User: The target is the bacterial toxin HicA, with this sequence: MTEKILGQMRREPTNVRFSALLKVCTQYFGEPRRSGTSHAVFKTPWPGDPRVNIQNDNGKAKAYQVRQVLQAIEKLTESQHAR

The starting design is a nanobody: QVQLVESGGGLVQAGGSLRLSCAASGNIYILHVMGWYRQTPGSQRELVATIRQSLLRDAGNTNYVDSVKGRFTISGDNAKNTVYLQMSSLKPEDTAVYYCNLKQIRIAGNTKYDYWGQGTQVTVSS

Folding the sequences together gives this model.
Amino acid sequence: MTEKILGQMRREPTNVRFSALLKVCTQYFGEPRRSGTSHAVFKTPWPGDPRVNIQNDNGKAKAYQVRQVLQAIEKLTESQHAR
Amino acid sequence: QVQLVESGGGLVQAGGSLRLSCAASGNIYILHVMGWYRQTPGSQRELVATIRQSLLRDAGNTNYVDSVKGRFTISGDNAKNTVYLQMSSLKPEDTAVYYCNLKQIRIAGNTKYDYWGQGTQVTVSS
């Protein structure tokens, strides 16, 4: 389900819907710790950075947050594969 | 669901070179790890080299077992879902069946998928 959205995030980080990014974050990190119509904050299993915070910018996600989410997903899967 | 097709094995003299190829097809996730393992009769299959795909960069992260560092190079062609193992300065102890591997994880449900090729024999004569 989220593989299509991940592909879009890689190809066009400036053209990702907030709702799509929210779905990806929820699938990888679970329900957000804090959320509203304009933002969501997710727990990560590591201390500090990268953090997973996303903001709704007129229906779109912010490009730098898309890139931060890609970084966090990569870190999450690296820890699971390295075992 | 995923098929791995290996090629490039054979017989070679010590000090020689071989290049193994592994083409992956099927339902492959963007994030996956491909690699090469080897096995001799009576032993466990051992890691040789892996390449992990990156969401941020085209070049993958590589890892090698110490015994092959400086002699073997794993590389990938992302457009073809193909990985290569360039083996140089081959030694008789490199003789083994070499297996291509692809690992990927569906994070929802934490389902690990682990696919293997049929293996290709590499024989290094002294």
């Amino acid at each position: 389900m989220t593989e299509k959205i991940l592909g879009q995030m890689r190809r066009e980080p400036t053209n990702v819907r907030f709702s799509a990014l929210l779905k990806v974050c929820t699938q990888y990190f679970g329900e957000p710790r804090r959320s509203g119509t304009s933002h969501a904050v997710f727990k990560t299993p590591w201390p500090g950075d990268p953090r997973v915070n996303i903001q709704n910018d007129n229906g779109k996600a912010k490009a730098y947050q898309v890139r931060q989410v890609l970084q966090a997903i990569e870190k999450l899967t690296e820890s699971q594969h390295a075992r | 669901q995923v098929q791995l097709v290996e090629s490039g094995g054979g017989l070679v003299q010590a000090g020689g070179s071989l290049r193994l190829s592994c083409a992956a097809s099927g339902n492959i996730y963007i994030l996956h790890v491909m690699g090469w393992y080897r096995q001799t009769p009576g032993s466990q299959r051992e890691l040789v080299a892996t390449i992990r795909q990156s969401l941020l960069r085209d070049a993958g992260n590589t890892n090698y077992v110490d015994s092959v560092k400086g002699r073997f190079t794993i590389s990938g062609d992302n457009a073809k879902n193909t990985v290569y193992l360039q083996m140089s300065s081959l030694k008789p102890e490199d003789t083994a069946v070499y297996y291509c591997n692809l690992k990927q994880i569906r994070i929802a449900g934490n389902t690990k998928y682990d696919y293997w090729g049929q293996g290709t024999q590499v024989t290094v004569s002294s």

How does it sit on the target?

Advisor: Its three binding loops lie mostly against helices. In CDR1, Tyr29 rests on the target's Glu3, Ile30 makes a backbone hydrogen bond to that glutamate and touches the target's Leu6 and Arg10, and Leu31 meets the target's Thr77.

In CDR2, Ser54 and the backbone of Leu55 hydrogen-bond to the target's Arg10 and Glu74. Leu55 also covers the target's Leu70 and Ile73, while Leu56 lies on the target's Leu70 and Gln71. In CDR3, Ile105 contacts the target's Gln80 and His81, and Ile107 the target's Tyr28, Thr77 and Gln80.

Numbering is sequential along each chain, with no antibody scheme. All structures and outcomes here are computed predictions, presumably reasonable but not measured.

User: What happens with the binder replacements valine 33 to threonine and leucine 55 to phenylalanine?

Advisor: They are expected to hurt, so the starting design remains the incumbent, the best so far. Val33 only grazes the target's His81, whereas Leu55 is central to the CDR2 contact. The model cannot place the new design reliably, and neither replacement can be singled out.

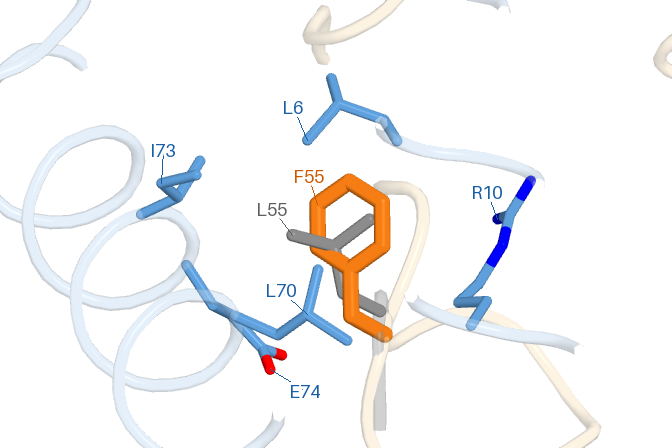
Leucine 55 to phenylalanine, with the old side chain gray, the new one orange, and target residues including Arg10, Leu70 and Glu74 blue. Dashes in these pictures mark polar contacts in a single prediction; the text goes by what most predictions agree on, which may be fewer bonds.

User: What about isoleucine 107 to tryptophan with asparagine 110 to arginine?

Advisor: This is a predicted gain, and both replacements carry forward in the new incumbent. Trp107 keeps the contacts with the target's Tyr28, Thr77 and Gln80 and adds its Leu76. Where Asn110 only brushes the target's Gln80, Arg110 hydrogen-bonds to the backbone of the target's Tyr28. The broad ring probably covers more surface and the longer arginine reaches a new partner, though their contributions cannot be separated.

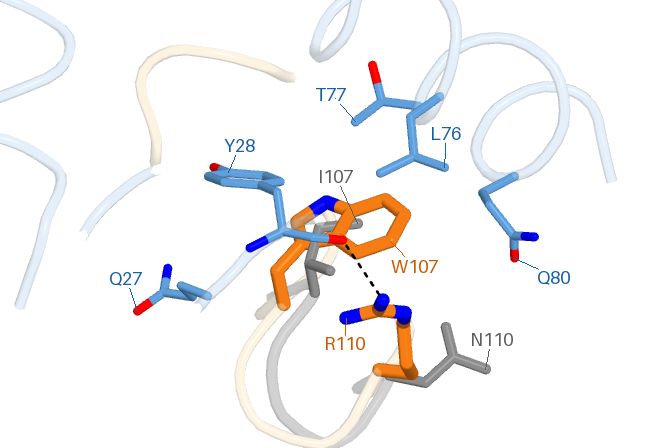
Isoleucine 107 to tryptophan and asparagine 110 to arginine, with the target's Tyr28, Leu76 and Gln80.

User: And lysine 103 to glutamate with isoleucine 105 to tyrosine?

Advisor: That design is less likely to bind, by the model. Lys103 skims the target's His81, and Glu103 makes only glancing contact with the target's Gln80, His81 and Arg83. Tyr105 gains a hydrogen bond to the backbone of the target's Gln80 but gives up packing against its His81, and the binder's Arg110 loses its hydrogen bond. These losses may outweigh the new bond.

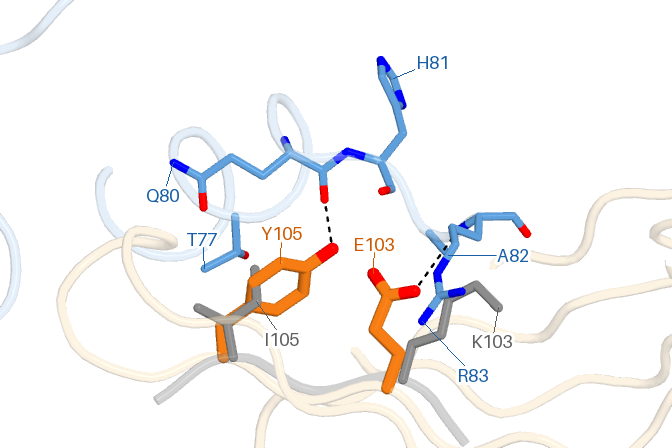
Isoleucine 105 to tyrosine and lysine 103 to glutamate, with the target's Gln80, His81 and Arg83.

User: How about leucine 55 to phenylalanine with lysine 103 to glutamate?

Advisor: The predicted loss is large. In the incumbent, Leu55 nestles against the target's Leu70 and Ile73, while Lys103 hardly reaches the target. No dependable arrangement emerges for the new design, so contacts do not explain the drop.

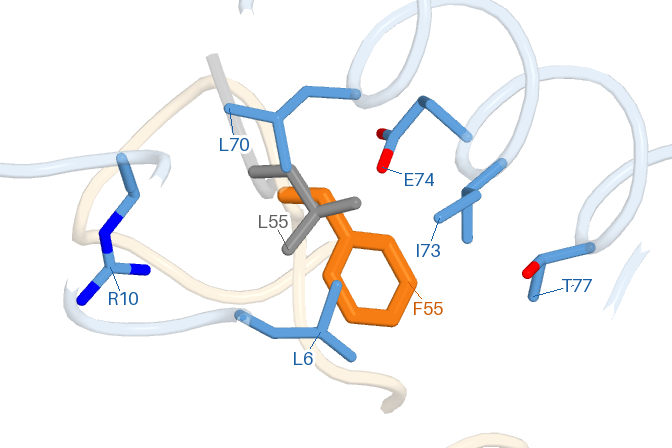
Leucine 55 to phenylalanine, with the target's Leu6, Leu70, Ile73 and Glu74.

User: What do leucine 56 to phenylalanine and isoleucine 105 to tyrosine do?

Advisor: They are expected to hurt badly. Aromatic rings replace aliphatic side chains at two separate patches, the target's Leu70 and Gln71 and its Gln80 and His81. Fitting both may be difficult in this setting, but the modelled complex is too uncertain to tell.

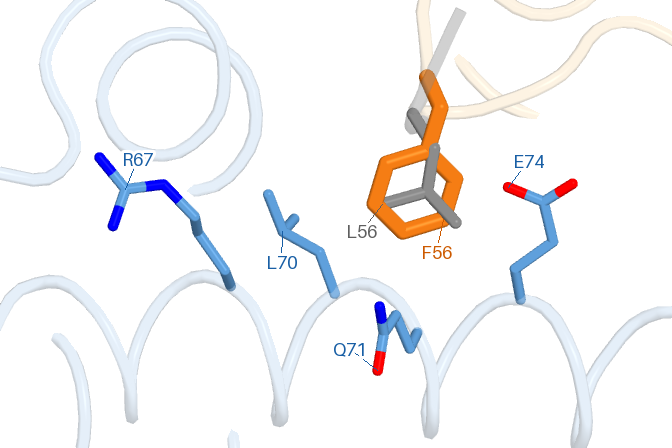
Leucine 56 to phenylalanine, with the target's Arg67, Leu70 and Gln71.

User: And tryptophan 107 to valine with lysine 112 to glutamine?

Advisor: By the model, this design is less likely to bind. Val107 touches the target's Gln27 and Tyr28 but loses its Leu76, Thr77 and Gln80. Gln112 only grazes the target's Gln80, against which Lys112 rests. Valine seems too short to span the patch, though the looser contact at binder position 112 may also matter.

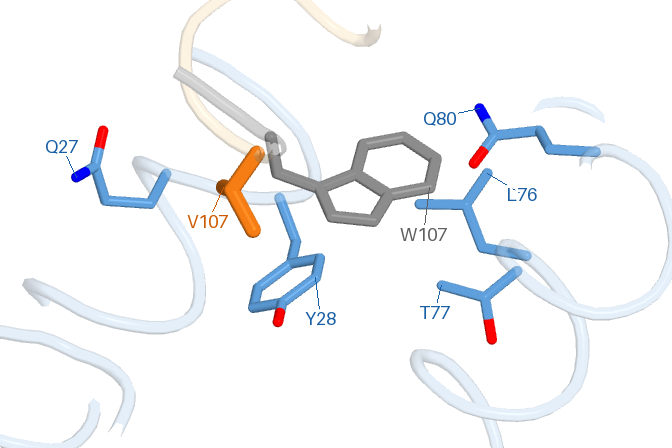
Tryptophan 107 to valine, with the target's Gln27, Tyr28, Leu76 and Gln80.

User: What about leucine 31 to glutamine and leucine 55 to glycine?

Advisor: A large loss is predicted, with no trustworthy placement. Glutamine puts a polar group where Leu31 meets the target's Thr77, and glycine removes the side chain covering the target's Leu70 and Ile73. Lost hydrophobic contact and a floppier loop are plausible causes.

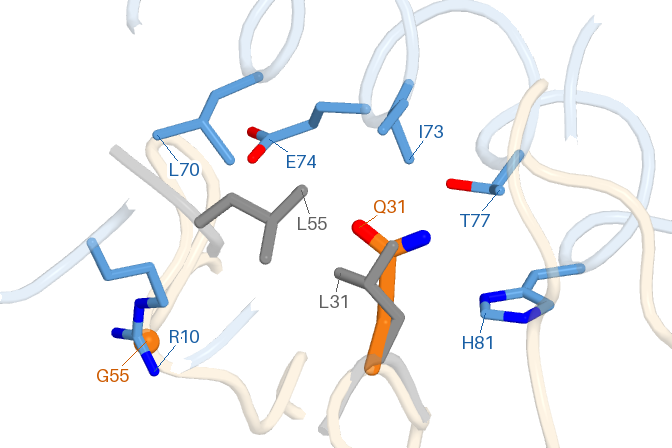
Leucine 55 to glycine and leucine 31 to glutamine, overlaid on the earlier design's pose, with the target's Leu70, Ile73 and Thr77.

User: How do arginine 52 to lysine and alanine 108 to valine fare?

Advisor: Predicted binding is about unchanged, and the incumbent stays. Lys52 still lies against the target's Glu78 but loses arginine's packing and hydrogen bond with the target's His81. Val108 settles onto the target's Gln27, which alanine scarcely reaches. The binder's Arg110 also loses its hydrogen bond, so either the changes offset each other or these bonds contribute little.

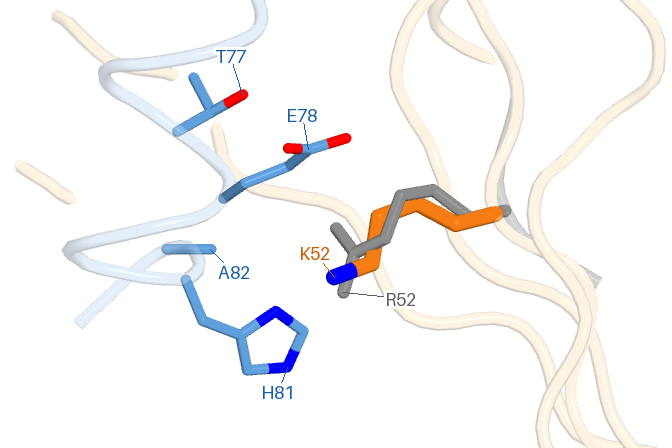
Arginine 52 to lysine, with the target's Glu78 and His81.

User: Consider leucine 55 to phenylalanine, isoleucine 105 to tyrosine and lysine 112 to glutamine.

Advisor: By the model, binding becomes far less likely. Ile105 and Lys112 both lean on the target's Gln80 in the incumbent, so this design alters that patch together with the center of CDR2. Its position is unresolved, leaving the cause open.

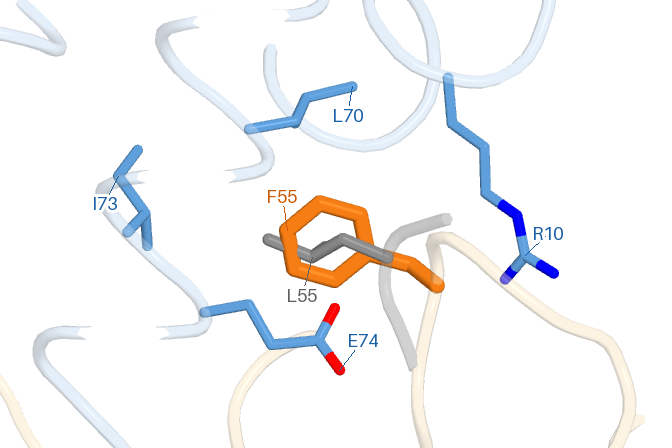
Leucine 55 to phenylalanine, with the target's Arg10, Leu70, Ile73 and Glu74.

User: What about leucine 55 to isoleucine with leucine 56 to arginine?

Advisor: This pair is expected to hurt greatly. Both leucines contact the target's Leu70. Isoleucine branches closer to the backbone, and arginine brings a charge to a largely nonpolar spot. Either could spoil the fit, although there is no reliable structure to check.

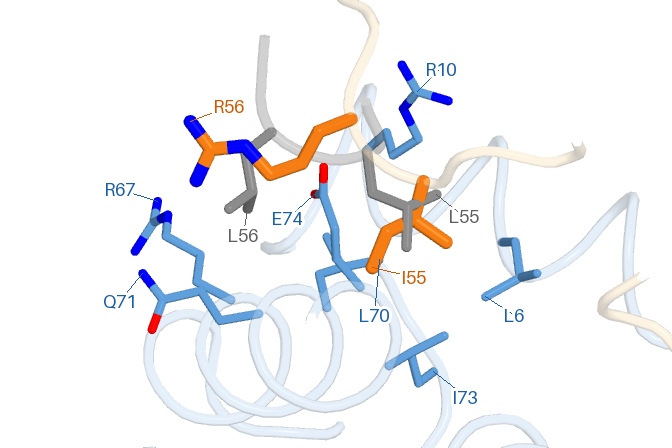
Leucine 55 to isoleucine and leucine 56 to arginine, with the target's Arg67, Leu70, Gln71 and Ile73.

User: And leucine 55 to phenylalanine, isoleucine 105 to tyrosine and aspartate 114 to asparagine?

Advisor: That gives a large predicted loss. Asp114 has no consistent target contact, and the new design has no settled placement. It shares Phe55 and Tyr105 with an earlier unfavorable design, which casts suspicion on that pairing without isolating either member.

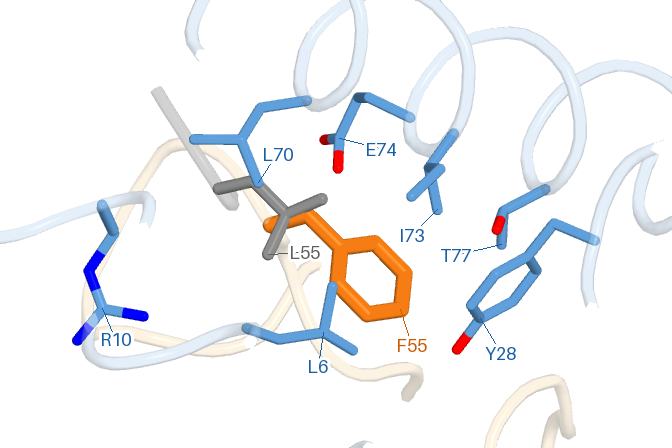
Leucine 55 to phenylalanine, with the target's Leu6, Arg10, Leu70 and Ile73.

User: What follows from tryptophan 107 to leucine and alanine 108 to asparagine?

Advisor: They are expected to hurt. Leu107 loses tryptophan's packing across the target's Tyr28, Leu76, Thr77 and Gln80 and merely brushes its Gln27. Asn108 adds no firm contact, and the binder's Arg110 loses its hydrogen bond. As with valine, a smaller aliphatic side chain appears unable to stand in for the ring.

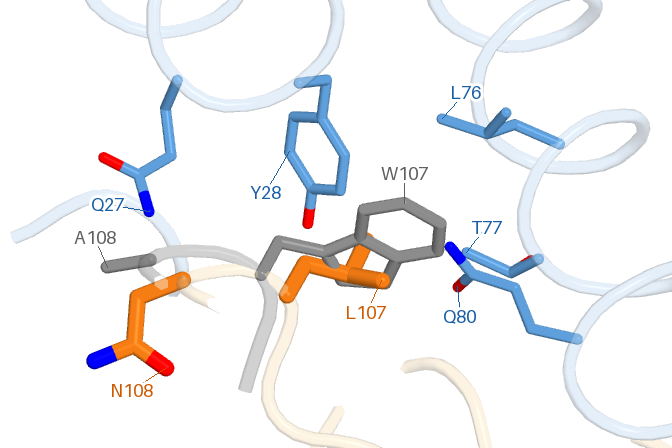
Tryptophan 107 to leucine and alanine 108 to asparagine, with the target's Gln27, Tyr28 and Leu76.

User: How about serine 54 to alanine with alanine 108 to tyrosine?

Advisor: This design is much less likely to bind, by the model. Alanine lacks the hydroxyl that Ser54 offers the target's Glu74, and tyrosine adds considerable bulk near the target's Gln27. A missing bond or crowding could be responsible, but the geometry is too uncertain to decide.

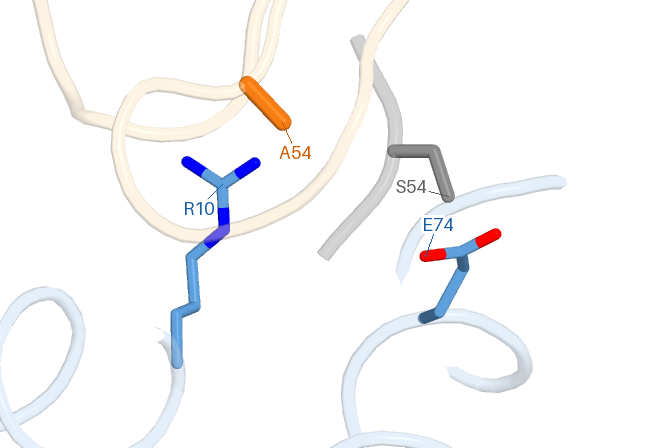
Serine 54 to alanine, overlaid on the earlier design's pose, with the target's Arg10 and Glu74.

User: And isoleucine 105 to valine with arginine 110 to asparagine?

Advisor: The model predicts a large loss and finds no convincing fit. Valine trims the side chain against the target's Gln80 and His81, while the shorter asparagine may not reach the backbone of the target's Tyr28. Together they might loosen CDR3.

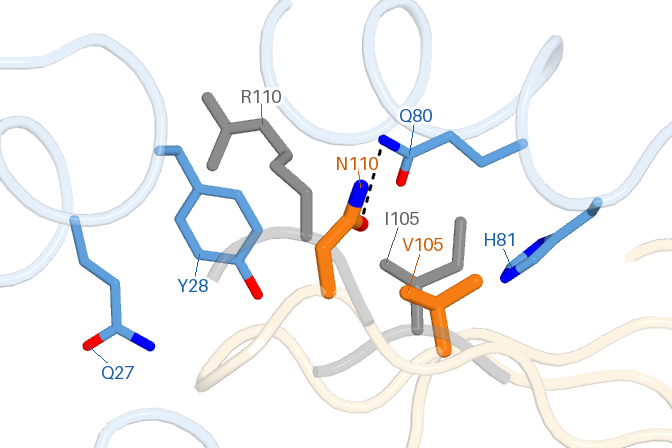
Isoleucine 105 to valine and arginine 110 to asparagine, with the target's Tyr28, Gln80 and His81.

User: What about leucine 56 to glycine and arginine 110 to leucine?

Advisor: Together they are expected to hurt severely. Glycine leaves no side chain to cover the target's Leu70 and Gln71, and leucine's side chain cannot hydrogen-bond to the target's Tyr28. That reasoning rests on the incumbent's contacts, since the new ones are unresolved.

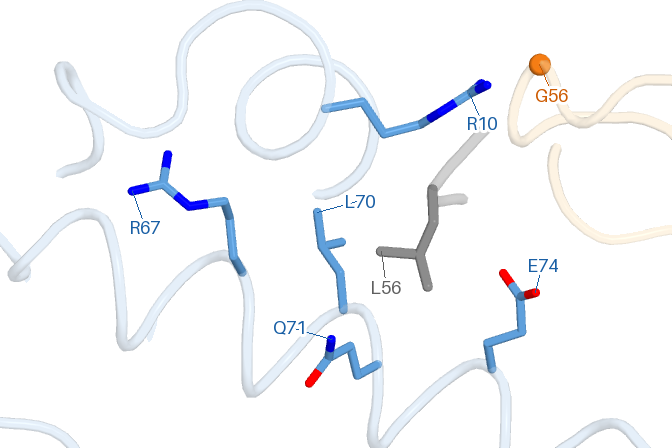
Leucine 56 to glycine, overlaid on the earlier design's pose, with the target's Leu70 and Gln71.

User: Take glutamine 53 to arginine, tryptophan 107 to isoleucine and arginine 110 to serine.

Advisor: Binding is far less likely, according to the model, which cannot place this design with confidence. Gln53 has no stable target contact, while Trp107 and Arg110 both engage the target's Tyr28. Shrinking both probably weakens that patch, though the added charge in CDR2 could contribute.

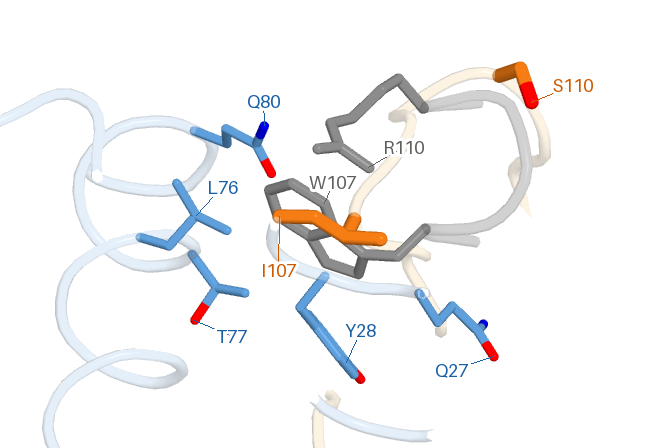
Tryptophan 107 to isoleucine and arginine 110 to serine, with the target's Tyr28, Leu76 and Gln80.

User: And tyrosine 29 to glycine, leucine 31 to isoleucine and lysine 112 to methionine?

Advisor: The result is a steep predicted loss. The original side chains rest on the target's Glu3, Thr77 and Gln80, respectively. Removing a ring and reshaping a nearby side chain may unsettle CDR1, but no reliable complex shows which replacement matters.

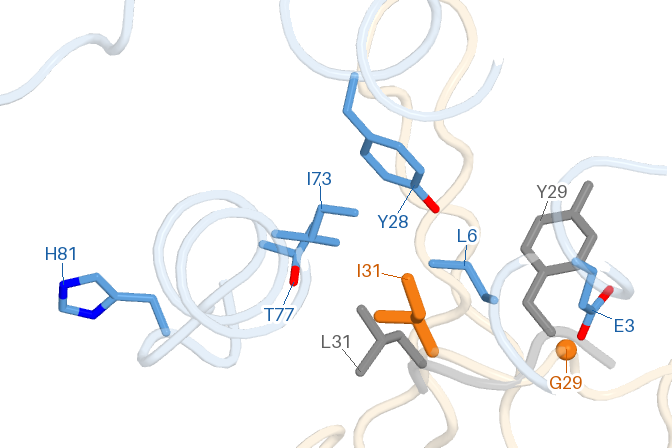
Leucine 31 to isoleucine and tyrosine 29 to glycine, with the target's Glu3, Leu6 and Thr77.

User: What about leucine 55 to phenylalanine, leucine 56 to phenylalanine and lysine 103 to glutamate?

Advisor: This is a large predicted gain, and the design becomes the incumbent. Phe55 keeps the packing against the target's Leu70, Ile73 and Glu74 and the backbone hydrogen bond to that glutamate, while trading the target's Arg10 for its Leu6. Phe56 covers the target's Leu70 and Gln71, as leucine does.

Where Lys103 hardly makes contact, Glu103 hydrogen-bonds to the target's His81 and forms a salt bridge with its Arg83. The binder's Tyr37 and Arg52 also gain hydrogen bonds to that arginine, Arg52 to its backbone, and the binder's Leu31 now reaches the target's Ile73.

Each of these replacements also appears in unfavorable designs. Phe55 with Glu103 alone is a large predicted loss, so adding Phe56 makes the difference in this background, even though Phe56 with Tyr105 fares poorly. Its unchanged contacts do not explain why. Perhaps the adjacent rings seat CDR2 in a way that lets the polar contacts form.

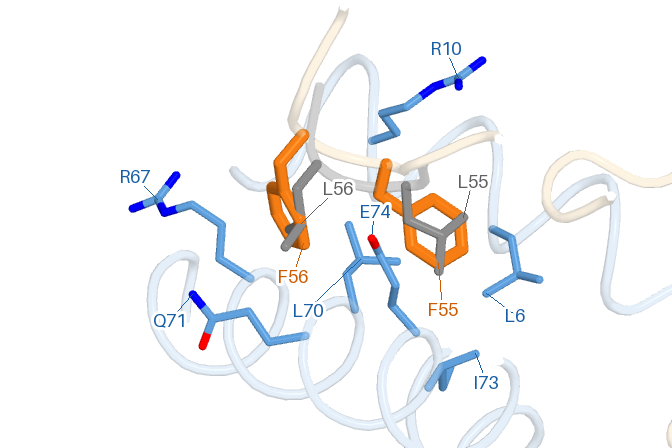
Leucine 55 to phenylalanine and leucine 56 to phenylalanine, with the target's Leu6, Leu70, Gln71 and Ile73.

User: Which design is best overall?

Advisor: The predictions favor this incumbent: QVQLVESGGGLVQAGGSLRLSCAASGNIYILHVMGWYRQTPGSQRELVATIRQSFFRDAGNTNYVDSVKGRFTISGDNAKNTVYLQMSSLKPEDTAVYYCNLEQIRWAGRTKYDYWGQGTQVTVSS

It differs from the start by Phe55, Phe56, Glu103, Trp107 and Arg110. By the model it is far more likely to bind, although confidence in its interface is only moderate.

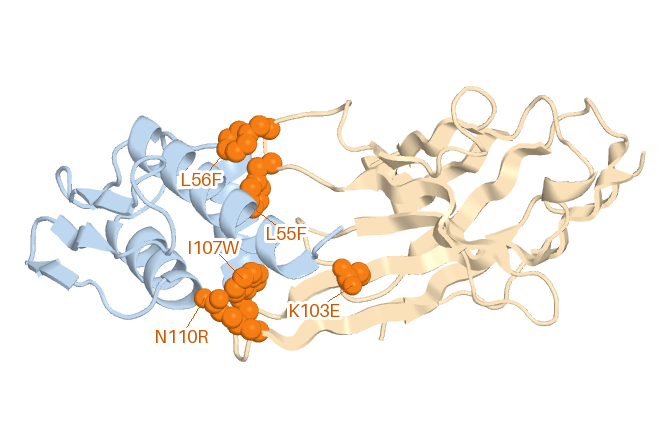
The whole final complex, with the target pale blue, the binder pale orange and side chains that differ from the start as orange spheres.

User: What does this target want from a binder?

Advisor: The predictions favor hydrophobic cover over the target's Leu6, Leu70 and Ile73, best supplied by binder Phe55 and Phe56 together, with Ser54 bonding to the target's Glu74. In that same combination, they favor an acidic Glu103 facing the target's His81 and Arg83, supported by hydrogen bonds from the binder's Tyr37, Arg52 and Asn101.

They also favor a broad aromatic Trp107 across the target's Tyr28, Leu76, Thr77 and Gln80, an aliphatic Ile105 on the target's Gln80 and His81, and keeping the binder's Tyr29, Ile30 and Leu31. The case for binder Arg110 is weaker, since its hydrogen bond is not among the final contacts.

Designs with glycine at binder positions 29, 55 or 56, arginine at 56, tyrosine or valine at 105, or a smaller side chain at 107 all bring predicted losses, though always alongside other replacements. So do those with just one of the two CDR2 phenylalanines, which the predictions favor only as a set with Glu103.